# Side-chain replacements at a nanobody–TerW interface

The target was the tellurium resistance protein TerW: MLLSPKQFRNFKLTLLLSHGKPVSKARIIRELNCSEPTLTRALRELRDLYCADIRFSKIGITYQLVDKGMLTKKDVKRIEELLAQHLSLKAEEATSHVFLDKEKKKPVSLSLRMSVIRKIDGLSHRLETTRSEIVEMVVDRFIEMLLKETLNSESPKQKMP

The starting nanobody, numbered sequentially along its chain, was: QVQLVESGGGLVQAGGTLKLSCAASGSTSSISGMAWYRQAPGKQRELVASINSEGSINYADSVKGRFTISKDNAENTLYLRMNSLKPEDTAVYYCKALRLLDDSTVSYWGQGTQVTVSS

A model of the two together, with the target as the first chain:
């Protein structure tokens, strides 16, 4: 299963700090491919989730997990496995991109209610096209309408059922 | 899915003692850590104490030496013994559990129990 960008960053950050030795801010930013504000948020989330003590050193410009809080060795091992699985799936995706034509399509896995899947399959059958084409068509047709409804909400504290 | 139910709160005079309990039920075998938080009126929720499945314990500075966290693994119940209570300890106390899932780490919260310390 592919991790979201946020899940990946949070797991990668946890793994980088998990040995308890100082890790440079520059290395963390490079490994996470993120901005400093994003790193600050990820550190806050990690501290909050595990009740962990992560300290900054101005001398080395490093972060160090000095107290793991609730983080366990089992957690770290599981995170390693999840990251390895994610990287394996990314490698398969990159290989697939090379062998397919130059269209910029990306595989996406979704969990949908069966009633929604049946609607997609019904239209796919009627139009003799793929599930992917149906999803793209629906998004193209209705995403603008949803954006307008969100932006046209001039009284946001009303309109509850 | 994990459910957490706190109990043991109440009204106590300054200097008194209370023992909070948090009973965990459901998918408890994958709980990797538990914690007590508190929230006083008009303040942000703060960590009070935490314990993980490896036995590591942490306390907030404001409660060190006065509060003791413990867990009964057989009953899946987290405890907080609060001694030498002060009016500043007045808050709603929440139990938190950290659970490892296949693709995520998630937290569960109880409904809270009120602790009121009168002068």
């Amino acid at each position: 299963m592919l991790l979201s960008p946020k899940q990946f960053r949070n797991f990668k950050l946890t793994l980088l700090l998990s040995h308890g030795k100082p890790v440079s801010k520059a290395r963390i930013i490079r490994e996470l491919n993120c901005s400093e504000p994003t790193l600050t948020r990820a550190l806050r989330e990690l501290r909050d989730l595990y009740c962990a003590d992560i300290r900054f050193s101005k001398i080395g410009i490093t972060y160090q997990l000095v107290d793991k809080g609730m983080l366990t060795k089992k957690d770290v091992k599981r995170i390693e496995e999840l990251l390895a699985q994610h990287l394996s799936l990314k490698a398969e995706e990159a290989t697939s991109h090379v062998f397919l034509d130059k269209e910029k399509k990306k595989p996406v896995s979704l969990s949908l209610r069966m009633s929604v899947i049946r609607k997609i399959d019904g239209l796919s059958h009627r139009l003799e096209t793929t599930r992917s084409e149906i999803v793209e068509m629906v998004v193209d047709r209705f995403i603008e309408m949803l954006l307008k409804e969100t932006l046209n909400s001039e009284s946001p504290k009303q309109k509850m059922p | 899915q994990v459910q957490l139910v706190e109990s043991g709160g109440g009204l106590v005079q300054a200097g008194g003692t209370l023992k909070l309990s948090c009973a965990a039920s459901g998918s408890t075998s994958s709980i990797s850590g538990m914690a007590w938080y508190r929230q006083a009126p008009g303040k942000q929720r703060e960590l009070v104490a935490s314990i993980n499945s490896e036995g590591s314990i942490n306390y907030a500075d404001s409660v060190k030496g006065r509060f003791t966290i413990s867990k009964d693994n057989a009953e899946n119940t987290l405890y907080l013994r609060m001694n030498s209570l002060k009016p500043e300890d007045t808050a709603v106390y929440y139990c938190k559990a950290l659970r490892l899932l296949d693709d995520s780490t998630v937290s569960y919260w109880g409904q809270g129990t009120q602790v009121t310390v009168s002068s």

Every structure here was computed, and the effect of each replacement was inferred from those predictions rather than measured.

## CDR3 and the target helix around Arg78

The first mutant, L100T, was a far poorer predicted binder than the starting design, which remained the baseline. Leu100, in the binder's CDR3 loop, had rested against target Lys74, Asp75 and Arg78. With threonine, the nanobody could not be placed reliably, so there were no new contacts to inspect. Leucine's longer hydrocarbon side chain may have been better at covering the nonpolar stems of these charged residues.

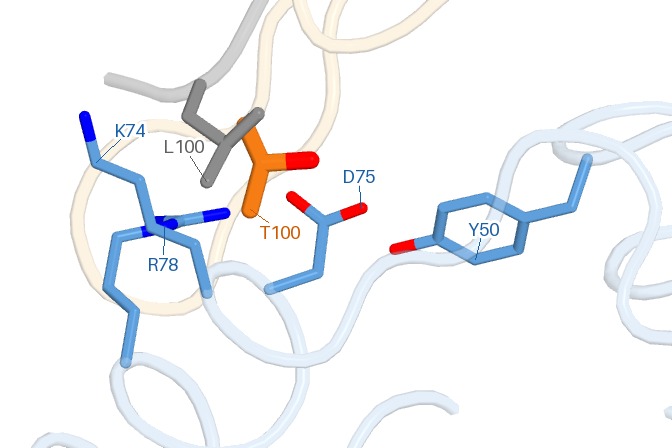
L100T, overlaid on the earlier pose, with the old side chain in gray, the new one in orange and target Tyr50, Lys74, Asp75 and Arg78 in blue. Throughout, dashed lines are the polar contacts of just the one model drawn; the text goes by what most predictions agree on, which may be fewer bonds.

## CDR2 and the surface around target Asp67

S56K was predicted to stabilize the complex greatly and became the baseline. In CDR2, Ser56 had only grazed target Gly69, whereas the long, positively charged lysine reached target Asp67 and formed a salt bridge. Binder Ala35 also settled against target Met70, but the charge pair was the likeliest source of the gain.

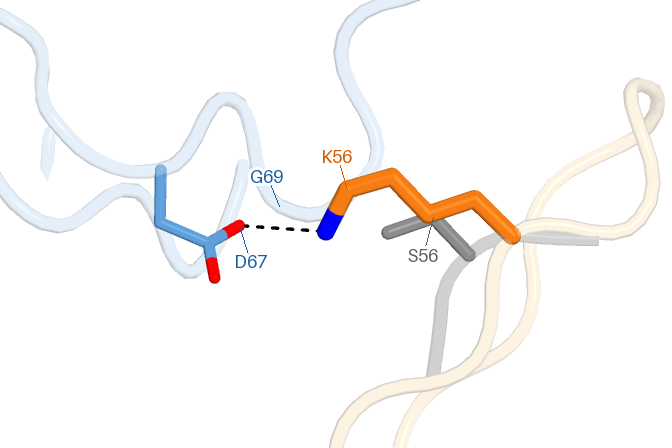
S56K beside target Asp67 and Gly69.

With K56T/T105V, predicted binding was sharply reduced. Thr56 lost the bridge to target Asp67 and found no consistent partner. In CDR3, valine lay against target Leu49 and Tyr50 just as the similarly shaped threonine had. This pointed to position 56 as the cause, although the replacements were not tested separately.

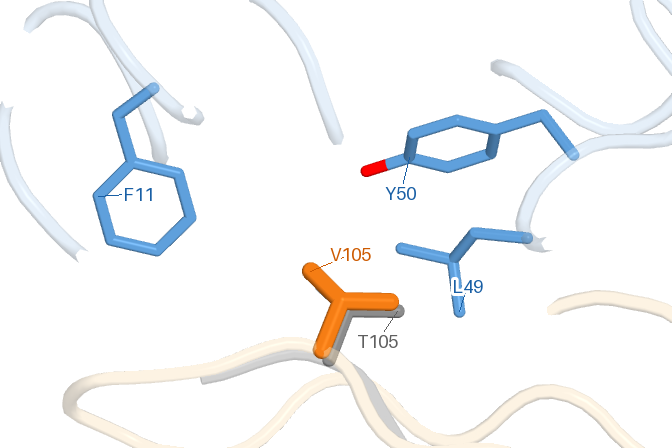
T105V with target Phe11, Leu49 and Tyr50.

E54D/K56S came out far behind in the prediction, with no dependable binding arrangement. Binder Glu54 had lain along target Thr72 and Lys73, hydrogen-bonding to the latter's backbone. Aspartate kept the charge but shortened the reach, while serine at 56 undid the lysine that had bridged to target Asp67. That reversal could account for a large loss by itself, leaving the effect of Asp54 unknown.

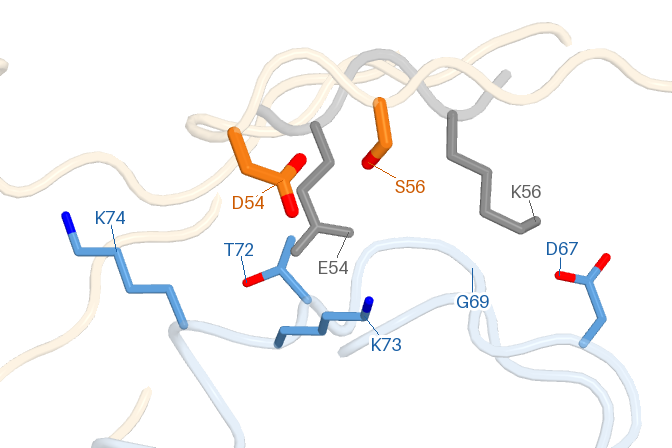
E54D/K56S near target Asp67, Gly69, Thr72, Lys73 and Lys74.

## CDR3 from target Arg78 to Leu49 and Tyr50

D102H/S107E was predicted to destabilize the complex. Binder Asp102 had formed a salt bridge with target Arg78, but histidine, lacking the negative charge, merely brushed that arginine and target Met1 and Leu82. Binder position 107 hardly met target Leu49 as either serine or glutamate, and binder Thr105 lost its contact with target Tyr50. The broken charge pair was a plausible explanation.

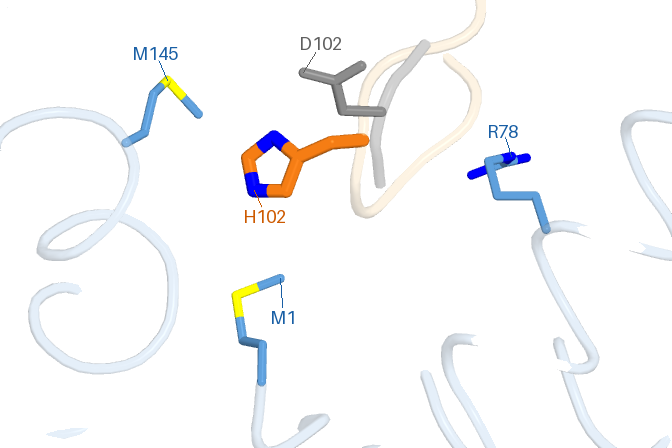
D102H with target Met1, Arg78 and Met145.

L98Q greatly reduced predicted binding. The binder's Leu98 had occupied a hydrophobic patch formed by target Leu49, Tyr50 and Met70. Glutamine stayed against the tyrosine and methionine but let go of the leucine, and binder Ala35 no longer pressed on target Met70. Burying an amide without hydrogen-bond partners is costly, which probably made glutamine a poor match here.

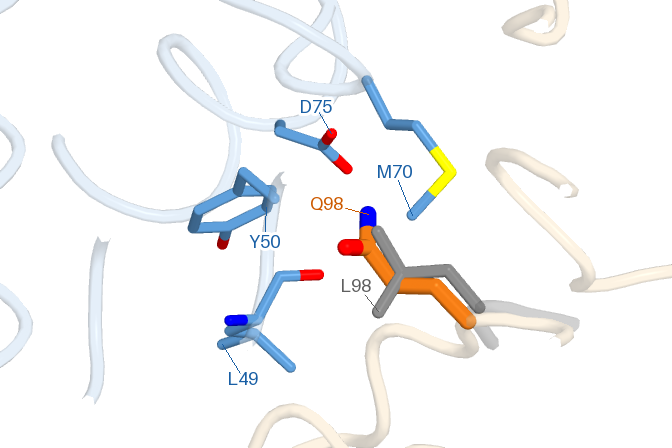
L98Q among target Leu49, Tyr50, Met70 and Asp75.

I51Y/T105W came out ahead in the prediction, and both replacements entered the baseline. Position 51 in CDR2 only skimmed target Met70 before and after. At 105, threonine had touched target Leu49 and Tyr50; the broad tryptophan ring kept these partners, extended to target Phe11, Leu71 and Asp75, and hydrogen-bonded to Tyr50. Fuller coverage of this largely nonpolar surface probably helped, though a contribution from Tyr51 could not be excluded.

Elsewhere, binder Ser32 gained a hydrogen bond to target Asp75, and binder Asp103 met target Leu3. Target Met70 exchanged its contacts with binder Ala35 and Ser50 for contact with binder Lys96.

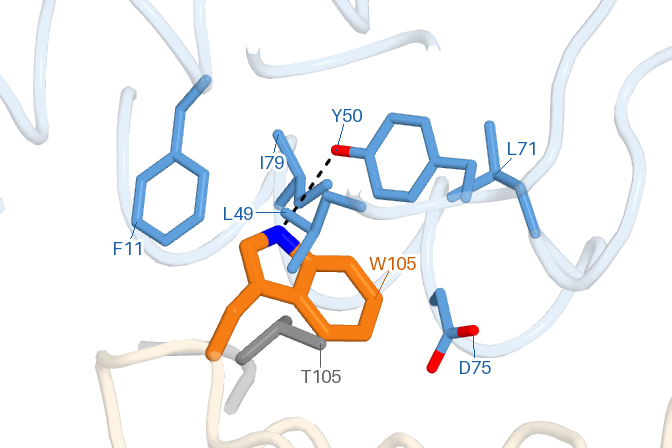
T105W with target Phe11, Leu49, Tyr50, Leu71, Asp75 and Ile79.

K56R/L98T was a poorer predicted binder than this new baseline. Binder Lys56 had bridged to target Asp67 and leaned on target Lys68, but arginine made only glancing contact there despite carrying the same charge. Binder Thr98 touched target Leu49 and hydrogen-bonded to its backbone, yet gave up leucine's contacts with target Tyr50 and Met70. Binder Lys96 meanwhile lost its own bond to that backbone. Either replacement could have been responsible.

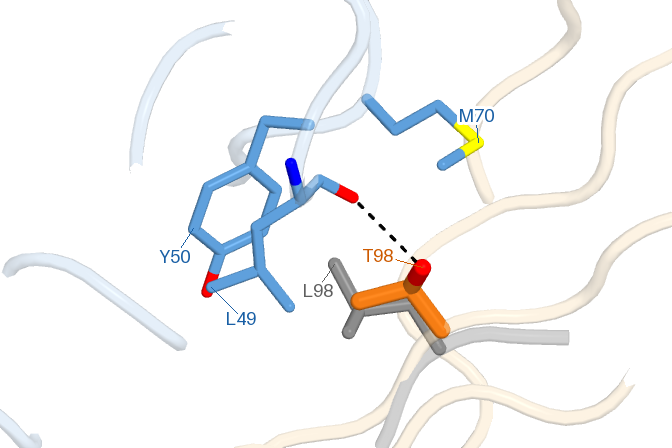
L98T facing target Leu49, Tyr50 and Met70.

Predicted binding was also reduced for L100Y/S104N. Binder Leu100 had by now been touching both Phe11 and Arg78 of the target, and the bulkier tyrosine kept only Arg78. Binder Ser104 had hydrogen-bonded to target Gln7, which asparagine scarcely reached in this mutant. New hydrogen bonds elsewhere, including binder Trp105 to target Asp75, apparently did not offset the losses.

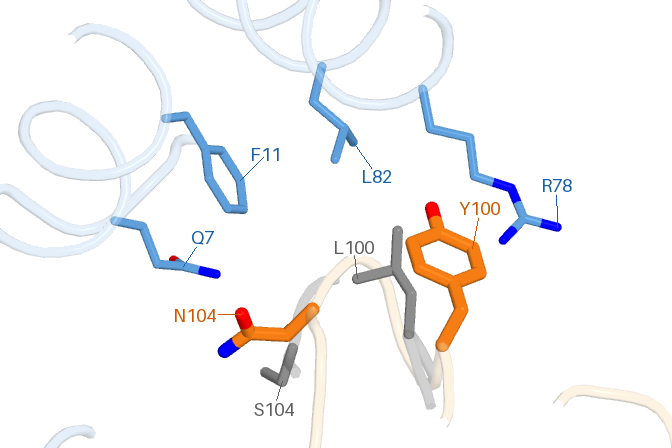
L100Y/S104N near target Gln7, Phe11, Arg78 and Leu82, with the old binder overlaid on the new pose.

## CDR1 and CDR3 around target Met70 and Gln7

A35I/L98Y was predicted to destabilize the complex severely. In CDR1, isoleucine pressed against target Cys51 and Met70, which alanine had only brushed. Tyrosine at 98 retained target Met70 but lost Leu49 and Tyr50. Hydrogen bonds from binder Asn58 to target Asp67 and from binder Lys96 to the target Asp48 backbone also disappeared, suggesting that the added bulk disturbed the surrounding fit.

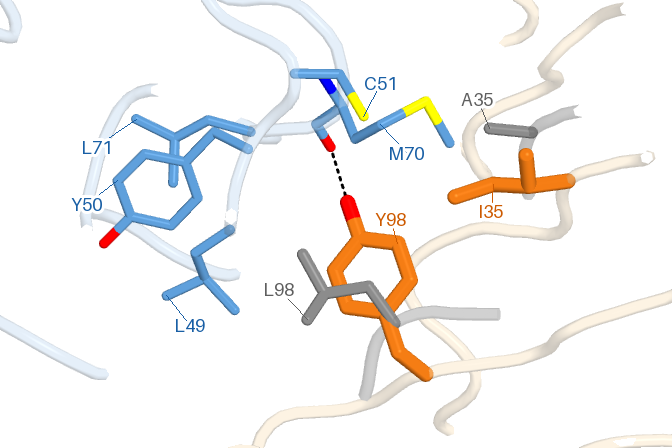
A35I/L98Y with target Leu49, Tyr50, Cys51, Met70 and Leu71.

M34I/S104P fell far behind the baseline in the prediction. Binder position 34 remained marginal to target Met70. Proline removed the hydrogen bond from binder Ser104 to target Gln7, and the neighboring binder Asp103 lost both its backbone bond to Gln7 and its contact with target Leu3. Proline restricts backbone geometry and may have reshaped the loop, though Ile34 could also have mattered.

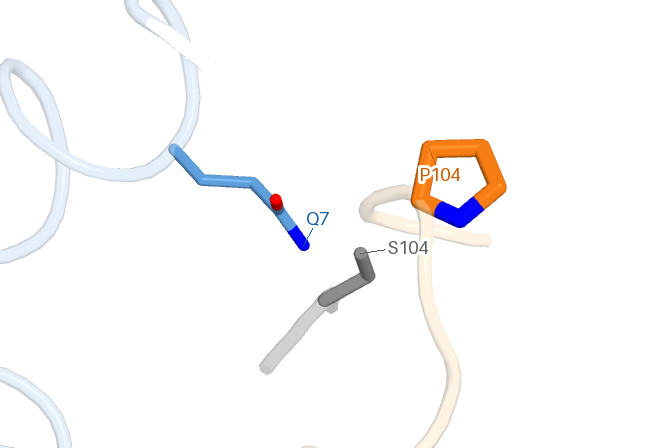
S104P beside target Gln7, with the old binder overlaid on the new pose.

M34V/K96M left predicted binding essentially unchanged and was not carried forward. Valine at 34, like methionine, hardly engaged target Met70. At the base of CDR3, Met96 kept lysine's contact with target Met70 but lost its hydrogen bonds to the backbone of target Asp48 and Leu49. Those bonds may have offered little net benefit, since a charged group must shed water to make them.

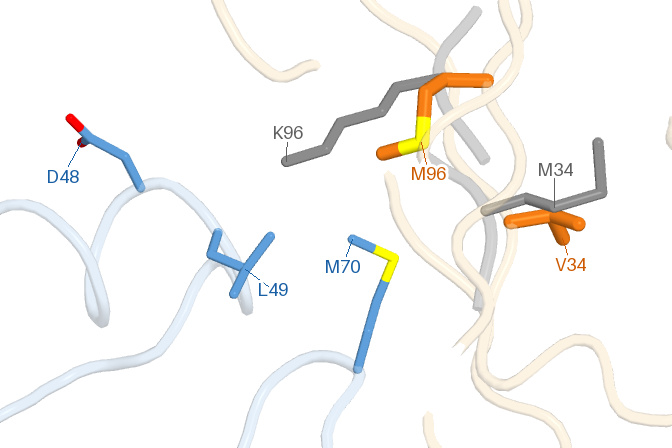
M34V/K96M near target Asp48, Leu49 and Met70.

## The loops facing target Phe11, Leu49 and Asp75

K56R/W105T was a much poorer predicted binder. Arginine at 56 again failed to reproduce lysine's bridge to target Asp67. Threonine at 105 still touched target Leu49 and Tyr50 and hydrogen-bonded to the latter, but no longer covered target Phe11, Leu71 or Asp75. Binder Ser104 also lost its bond to target Gln7. The result fitted a role for tryptophan's large surface, without separating it from the change at 56.

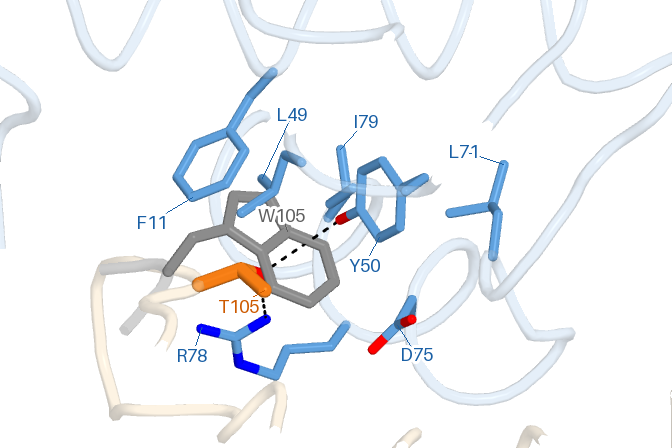
W105T with target Phe11, Leu49, Tyr50, Leu71, Asp75, Arg78 and Ile79.

For S32D/L100F, predicted binding was steeply reduced. Ser32 in CDR1 had hydrogen-bonded to target Asp75, and aspartate instead put a negative charge beside it, probably causing repulsion. Phenylalanine at 100, like tyrosine earlier, kept target Arg78 but lost target Phe11. Both changes may have contributed.

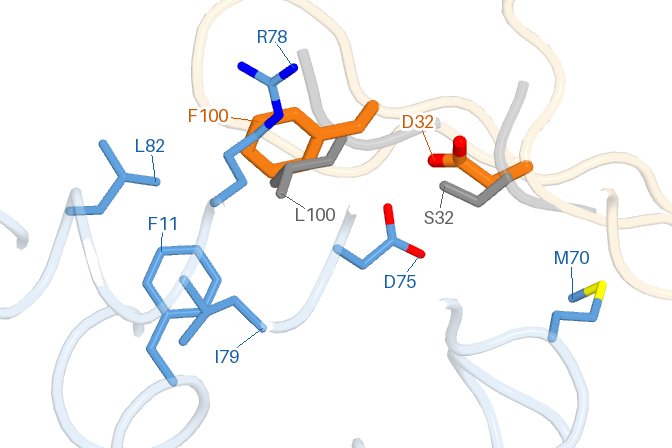
S32D/L100F among target Phe11, Met70, Asp75, Arg78, Ile79 and Leu82.

G33N was predicted to destabilize the complex strongly. Gly33 in CDR1 had made only faint contact with target Met70, and the mutant gave no trustworthy pose, so contacts did not explain the loss. There may have been no room for a side chain, or the loop may have needed glycine's backbone freedom.

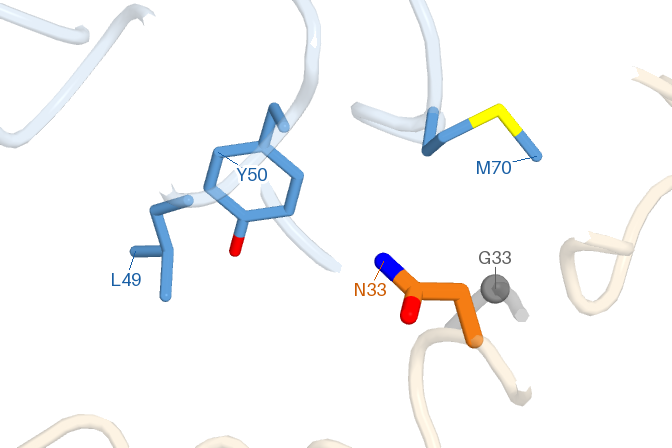
G33N near target Leu49, Tyr50 and Met70.

K96R/S104N improved predicted binding and became the baseline. Arginine at 96 kept lysine's hydrogen bond to the target Leu49 backbone but not its contacts with target Asp48 and Met70. Asparagine at 104 this time preserved serine's bond to target Gln7. Binder Tyr37 slipped off target Cys51, and binder Trp105 off target Phe11. These contacts did not explain the gain, and neither replacement could be credited alone.

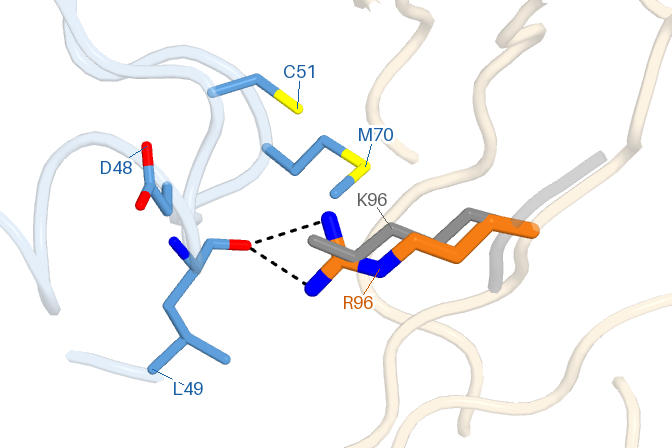
K96R with target Asp48, Leu49, Cys51 and Met70.

G33A/L100D came out far behind in the prediction and could not be positioned with confidence. Alanine added a methyl group where binder Gly33 had skirted target Met70, while aspartate put a short, charged side chain where binder Leu100 had covered target Phe11 and Arg78. Single replacements at each position had already fared badly, so either change might have sufficed.

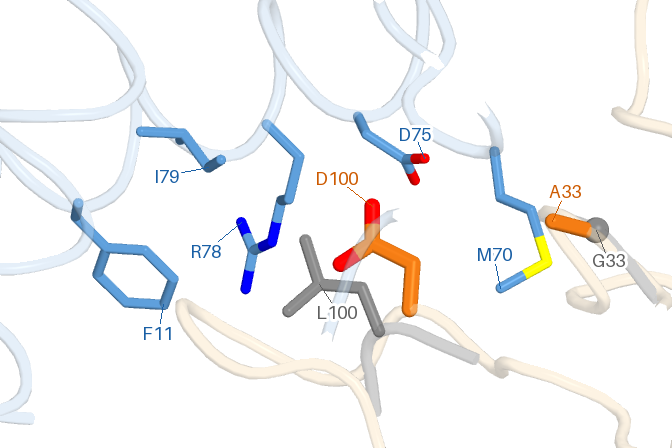
G33A/L100D overlaid on the earlier pose, with target Phe11, Met70, Asp75, Arg78 and Ile79.

## The whole interface

The best design carried I51Y/S56K/K96R/S104N/T105W. It was a far better predicted binder than the starting nanobody, and its interface was modelled with confidence.

Its sequence was: QVQLVESGGGLVQAGGTLKLSCAASGSTSSISGMAWYRQAPGKQRELVASYNSEGKINYADSVKGRFTISKDNAENTLYLRMNSLKPEDTAVYYCRALRLLDDNWVSYWGQGTQVTVSS

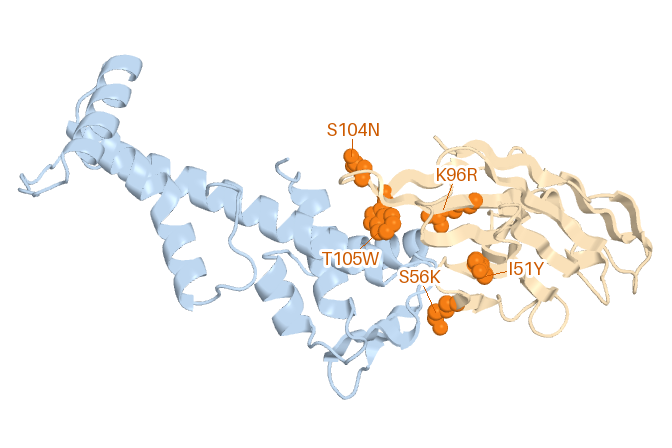
The final complex, with the target in pale blue, the binder in pale orange and side chains that differ from the start as orange spheres.

The predictions favored a binder with hydrophobic anchors in CDR3: Leu98 on target Leu49, Tyr50 and Met70, Leu100 on target Phe11 and Arg78, and a large aromatic Trp105 spanning target Leu49, Tyr50, Leu71 and Asp75. In CDR2, the clearest preference was for Lys56 opposite target Asp67, alongside hydrogen bonds from binder Asn52, Glu54 and Asn58. The favored binder also kept Gly33, a small neutral Ser32 beside target Asp75, and a polar residue at 104 able to bond to target Gln7. Arg96 and Asn104 were favored as a pair.

The predictions argued against polar or aromatic substitutes for the binder's leucines at 98 and 100, shorter residues or arginine at 56, a side chain at 33, a negative charge at 32, histidine at 102 and proline at 104. The firmest warnings were against Asn33, Ser56, Gln98 and Thr100, because the others came only from mutants with paired replacements.